The target is large ribosomal subunit protein uL18 from Fokinia, possibly a single domain of it.

Target sequence: MINRKRRAARTRVRMKLHNKSNRMRMTVFISNCHIYSQVIDDTSGNVLLAASTLSMKADSSSKPNYSNAACAVRLGQEIAKKCKEASIEKIIFDKGAKRYHGVVKAFAESARSSGLDF

Starting binder sequence: SEEKKQEIIDEAAEAINENLGTDEPPSPERVRNYMKSRYQMLQMMYRDGELDPEQLEEYRLLREILSQ

Folding the sequences together gives this model.
């Protein structure tokens, strides 16, 4: 029993390291009213690309909650477009402590559908 | 305050290992780079007025850590 669990964990870790070592990291952060994303090169600490729902705010009404699923879909498309223009296709998705549902899921599925591999 | 700074550093190291699927402690340089990117994210949110009190404290502590 224990040996099977250890063997499976070692195999998963080795595959994970192989598949992820050369990838940029795409983050998502959700505030009360906005969604933010960065694409980061962790070897240098440089933020290569960024997008947020703040650009949507420039044309909006006085009801400004942009941390919703519709805006998440739009942001996912935007960050994926920026990645494509920068020749970045493969990334690590870093949702932090957030659960994979709702706004986070909408963002990630949109980015994946728009060409990002993660 | 020094205790909270160490918690931020430790959490960054844990996040790096989770993201990369590693169990070796990351280099201090890699931990610092991770914190730099997080600081930049919080800085954008600060400019937008979107930080809650706990996030504002993290932002200020990261500023202190990264100024060293």

All structures and binding effects described here come from computed predictions, and none was measured.

## Variant 1: E50D

When E50D was introduced, the predicted complex was about as tight as before. In a binder loop, E50 had hydrogen-bonded to target S31 and the backbone of C33, and rested against S31 and H34. The shorter aspartate kept the bond to S31 and added one to target Y36, while binder D48 lost its own bond to Y36. The acidic group seemed to have traded partners at little cost, and the starting design remained the running best.

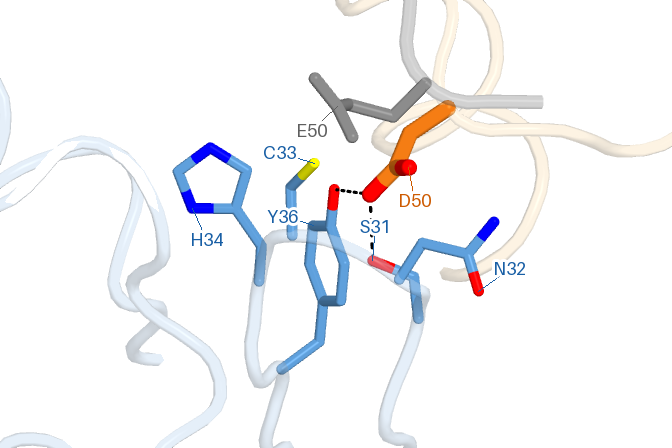
E50D near target S31, C33, H34 and Y36, with the old side chain in gray, the new one in orange and target residues in blue. Throughout, dashed lines are the polar contacts of just the one model drawn; a bond that most other predictions lack is treated as absent in the text.

## Variant 2: N19P

For N19P, the model gave impaired binding. N19, in the binder's first helix, had lain against target I92 and D94 and hydrogen-bonded to D94. With proline, the binder could not be placed reliably. Proline has no amide side chain to make that bond and tends to disrupt helices, either of which could explain the loss. The edit was dropped.

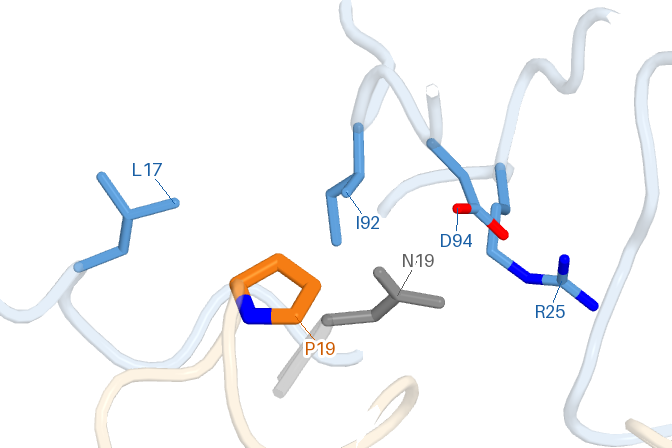
N19P with target L17, R25, I92 and D94.

## Variant 3: L42M

L42M left predicted binding essentially as it was. L42, in the second helix, had only grazed target F29, and methionine made no consistent contact. Exchanging one hydrophobic side chain for another at this marginal site apparently mattered little, so leucine stayed.

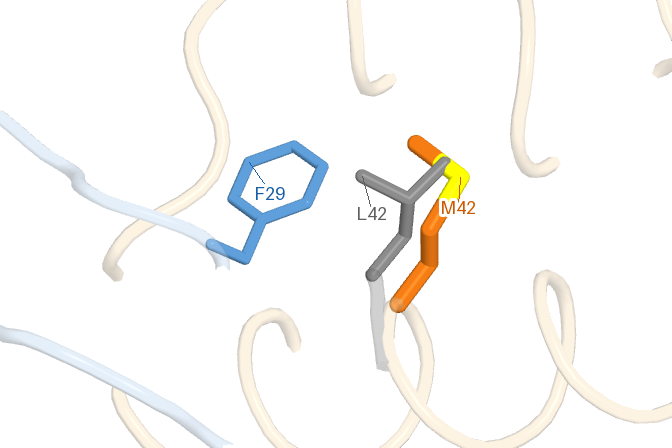
L42M beside target F29.

## Variant 4: R30P

Under R30P, modelled binding was worse. R30 had made only slight contact with target D42 and T43, yet the variant had no dependable docked position. Proline may have distorted the second helix, which carried most of the interface, though losing a positive charge near D42 could also have contributed. Arginine was retained.

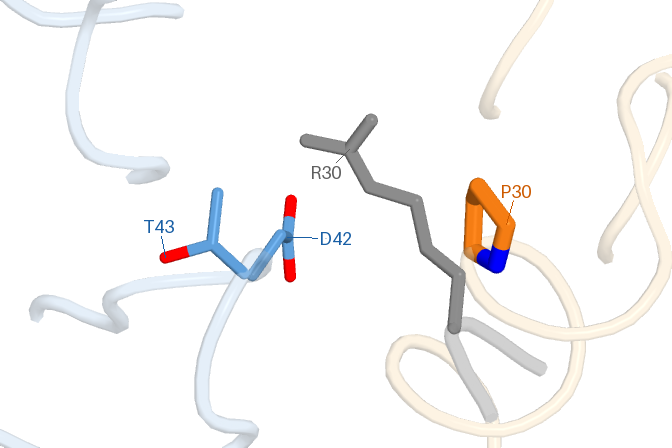
R30P with target D42 and T43.

## Variant 5: K36E

My read of the prediction for K36E was a loss in affinity. Binder K36, also in the second helix, had brushed target S44 and G45, while glutamate held no lasting contact. So small a contact change hardly explained the result. The charge reversal may have been unwelcome on a target rich in lysine and arginine overall but carrying D42 close to this spot. The edit was set aside.

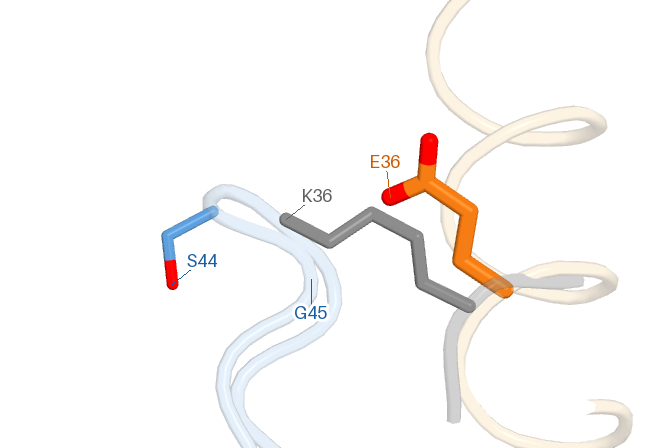
Binder edit K36E near target S44 and G45.

## Variant 6: S37R

The computed verdict on S37R was strongly detrimental. Binder S37, midway along the second helix, had hydrogen-bonded to target R25 and sat against I40. With arginine, no trustworthy arrangement of the complex emerged. A long, positive side chain probably could not fit where serine had, and would also have faced the like charge of R25. Serine stayed.

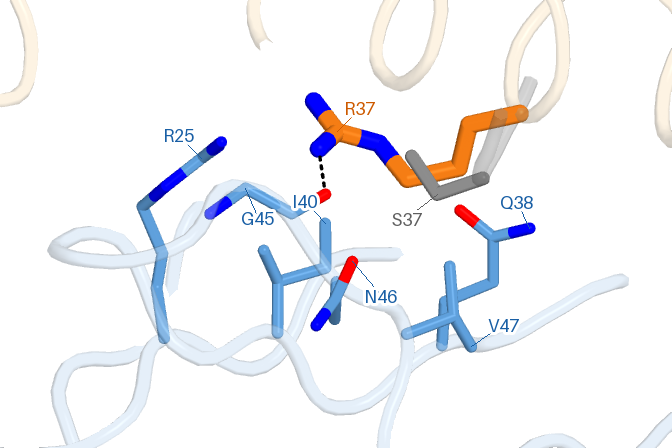
Binder edit S37R among target R25, Q38, I40, G45, N46 and V47.

## Variant 7: E18R

With E18R in place, the predicted complex was tighter. E18, in the first helix, had made no persistent contact, and arginine only just reached target G96. Elsewhere, binder M45 lost contact with target S31, and binder E50 lost its bond to the C33 backbone. These changes did not account for the gain, although replacing a negative charge in the general vicinity of target D94 might have helped. E18R was carried forward into the running best.

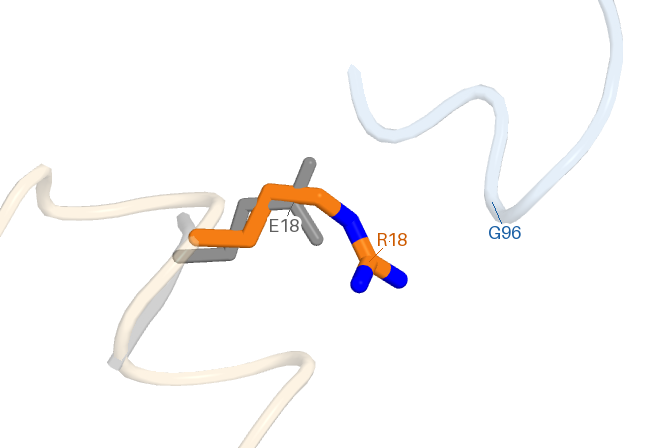
E18R beside target G96.

## Variant 8: N33E

Model output for N33E showed severely impaired binding. From the second helix, binder N33 had hydrogen-bonded to the backbone of target D42 and T43 and nestled against S44 and G45. The variant could not be docked with any certainty. Asparagine can donate hydrogen bonds to backbone carbonyls, whereas charged glutamate cannot, and the new charge may also have been repelled by D42. The edit was discarded.

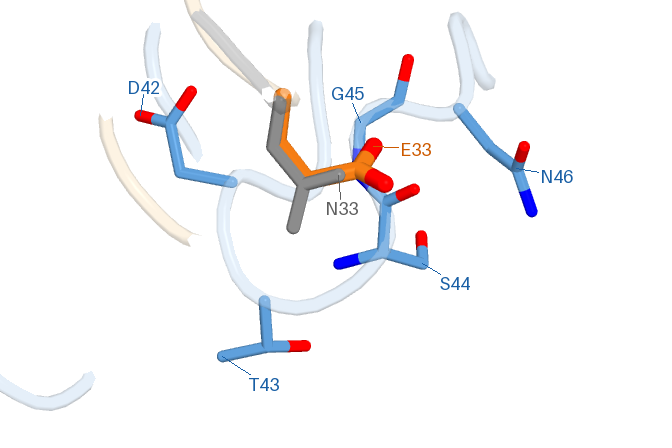
N33E, with the variant laid onto the earlier design's pose, beside target D42, T43, S44, G45 and N46.

## Variant 9: R63K

R63K made no real difference to computed binding. Position 63 lay in the binder's third helix, where neither arginine nor lysine kept up any contact with the target. A swap that preserved charge away from the interface had little to act on, and the running best was unchanged.

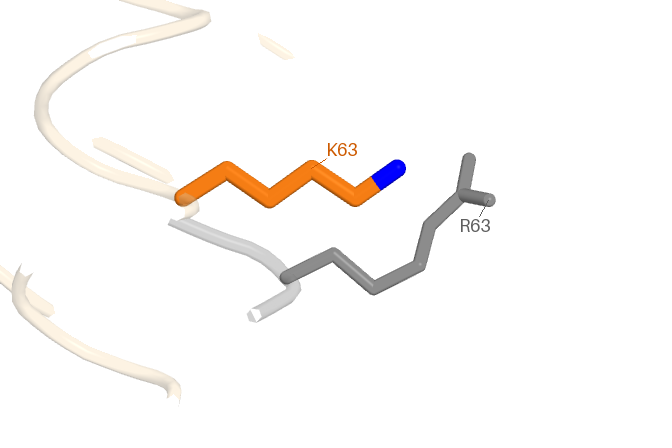
R63K, with no target residue close enough to be drawn.

## Variant 10: Y34D

Under Y34D, predicted binding was much worse. Binder Y34, in the second helix, had leaned on target R25, whereas aspartate made only glancing contact with R25 and G45. The binder shifted, and its N19 left target D94 for R25. New contacts from binder L20 and R30 to target D42 did not compensate.

An acid beside an arginine can look attractive, but the broad tyrosine ring seemed to provide support that a short carboxylate could not. Tyrosine was kept.

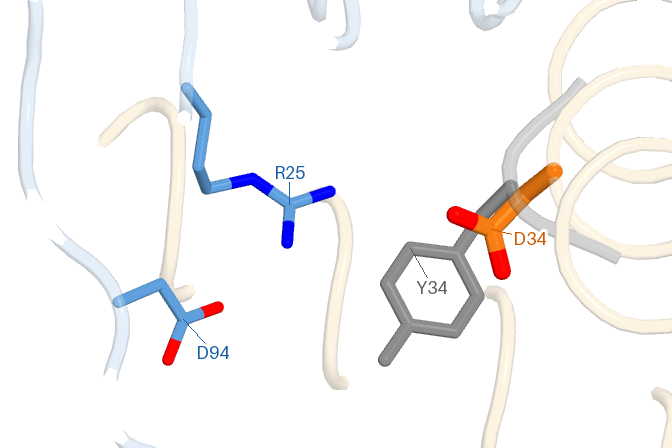
Y34D with target R25 and D94.

## Variant 11: E50L

I read the model's result for E50L as a drop in affinity. In the running best, binder E50 had hydrogen-bonded to target S31 and lain against S31, H34 and Y36. Leucine merely skimmed those residues and L54. Binder M41 also lost contact with target S37, as did binder D48 with L54. Since aspartate had been tolerated, the missing carboxylate was a likelier cause than the shorter reach. The edit was dropped.

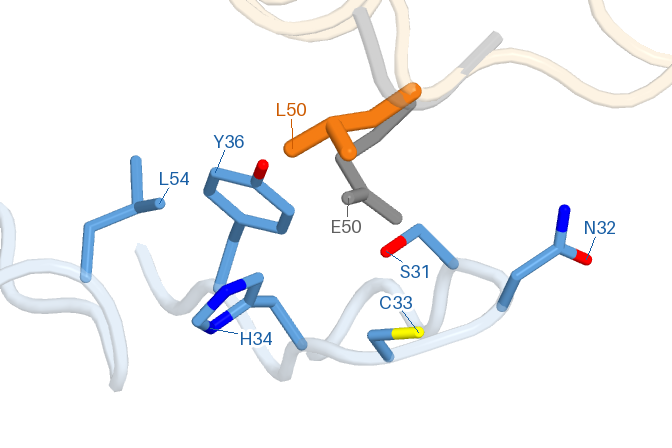
E50L near target S31, H34, Y36 and L54.

## Variant 12: M45N

M45N was predicted to be highly detrimental. Binder M45, late in the second helix, had rested on the aromatic rings of target F29 and Y36. Asparagine still touched both and even added a hydrogen bond to Y36, but binder N33 lost contacts with target T43 and S44, and binder M41 with target S37. The new bond probably could not repay the cost of putting a polar amide on a hydrophobic patch. The running best kept methionine.

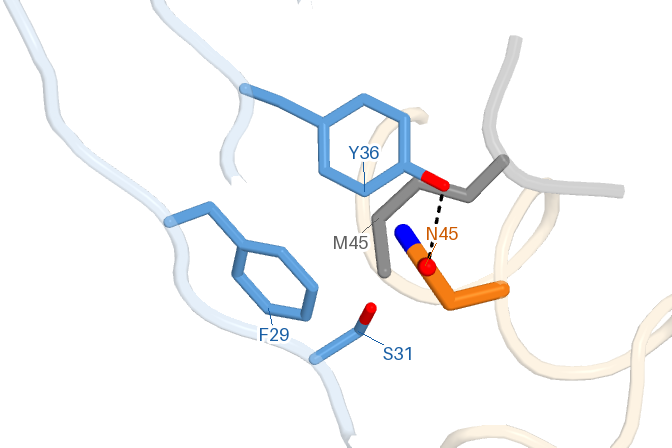
M45N with target F29, S31 and Y36.

## Variant 13: M41R

When M41R was introduced, the modelled complex was far weaker. Binder M41 had sat at the center of the interface, against target F29, Y36, S37 and Q38. Arginine retained only F29 and Y36, and the binder moved, loosening the hold of its N19 and N33. A salt bridge from binder D48 to target K57 and new hydrogen bonds did not rescue it. This site appeared to suit a flexible nonpolar chain much better than a charged one, and the edit was discarded.

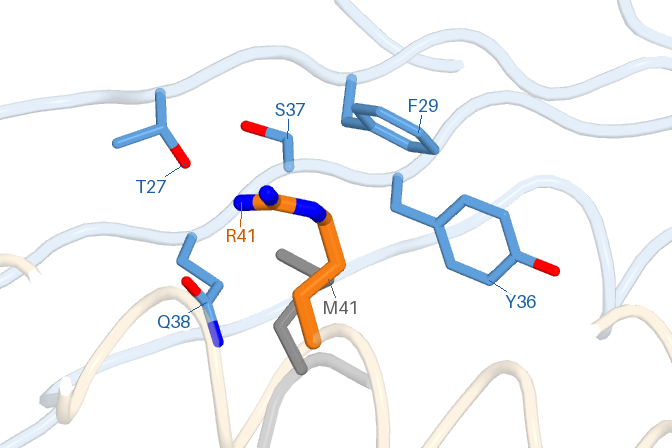
M41R among target T27, F29, Y36, S37 and Q38.

## Variant 14: D48E

For D48E, the model reported improved binding. At the end of the binder's second helix, both the old and the new side chain lay against target L54, and nearby binder E50 gained a hydrogen bond to target Y36. Glutamate keeps the charge, reaches further and favors helices more than aspartate does, so it may have steadied this end of the interface. D48E joined E18R in the running best.

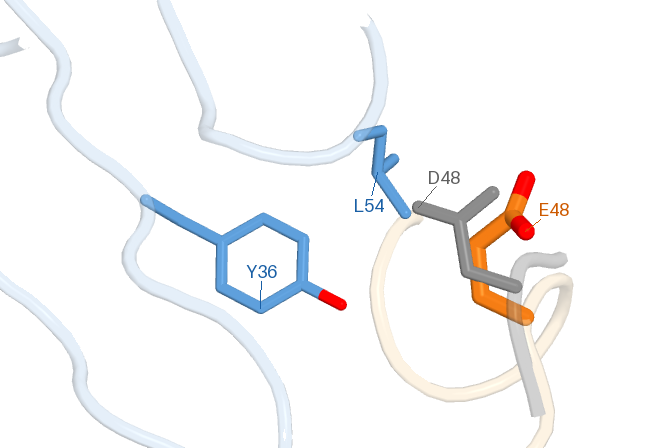
D48E with target Y36 and L54.

## Variant 15: M45V

M45V strengthened predicted binding. Like methionine, valine rested on target F29 and Y36. Binder Q55, in the third helix, now reached F29 as well. Binder E50 touched target C33 and regained its bond to that backbone, while giving up its packing against Y36.

Valine may have preserved the nonpolar contact that asparagine lacked, while its smaller size let neighbors settle closer. M45V was added to the running best.

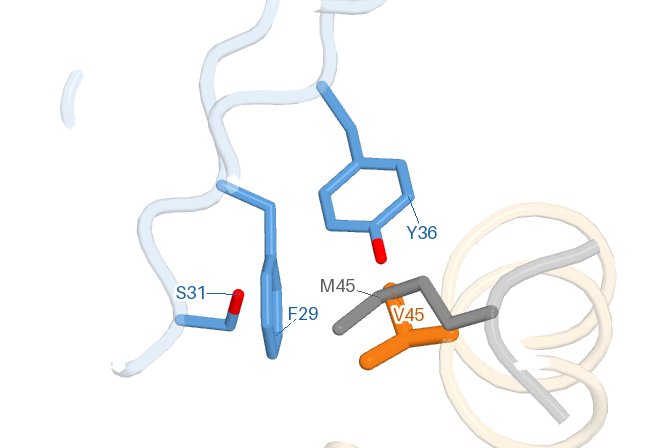
M45V with target F29, S31 and Y36.

## Variant 16: E50H

Under E50H, computed binding was worse. Binder E50 had by now been hydrogen-bonding to target S31, Y36 and the C33 backbone. Histidine made none of those bonds and only lay against target H34, and binder K36 lost a hydrogen bond to target N46. Although polar, the ring apparently could not accept bonds from several directions as a carboxylate can. Glutamate stayed.

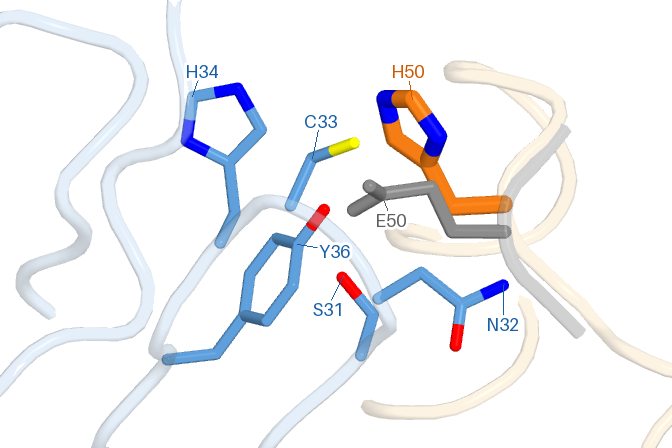
E50H near target S31, C33, H34 and Y36.

## Variant 17: E50Y

My reading of the prediction for E50Y was lower affinity. Tyrosine made contact with target C33 and H34 but reproduced none of the glutamate's hydrogen bonds. As with leucine and histidine, surface contact seemed a poor substitute for an acidic group in this binder loop. The edit was not kept.

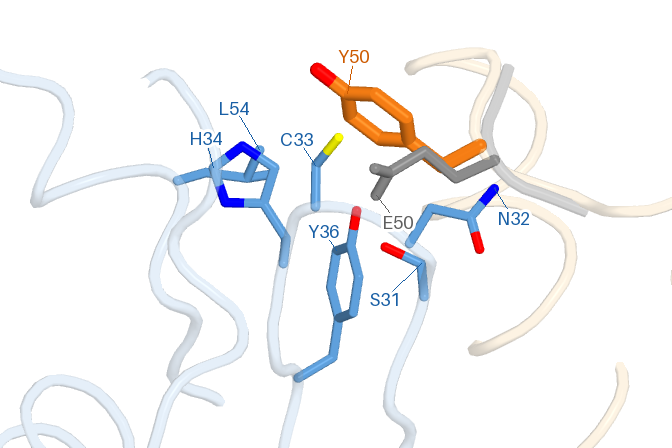
E50Y near target S31, C33, H34, Y36 and L54.

## The resulting design

The best design overall was E18R+M45V+D48E. It was predicted to bind far better than the starting design, and its interface was modelled with confidence.

Final binder sequence: SEEKKQEIIDEAAEAINRNLGTDEPPSPERVRNYMKSRYQMLQMVYREGELDPEQLEEYRLLREILSQ

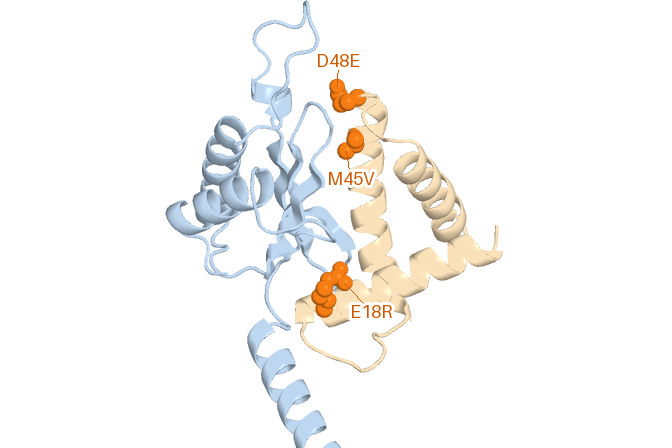
The whole final complex, with the target in pale blue, the binder in pale orange and the side chains that differ from the start as orange spheres.

## What the predictions favor

The predictions favored a helix laid across the target's strands, with nonpolar side chains covering target F29 and Y36. Methionine suited binder position 41, and compact valine was the best residue tried at 45. Arginine at 41 and asparagine at 45 were heavily penalized despite new polar bonds.

Around that core, the preferred binder residues were a small serine at 37 and an aromatic tyrosine at 34, both facing target R25. Asparagine at 33 bonded to the backbone of target D42 and T43, and asparagine at 19 to target D94. At the other end, binder position 50 called for an acid, glutamate or aspartate, to bond with target S31 and Y36, and glutamate was preferred to aspartate at 48, beside target L54. Arginine at 18 also improved predicted binding, for reasons the contacts left unclear.

The changes to avoid in the binder were proline at helical positions 19 and 30, a bulky positive residue at 37, acids at 33, 34 and 36, and the loss of the carboxylate at 50. Conservative swaps at 42 and 63 had little predicted effect.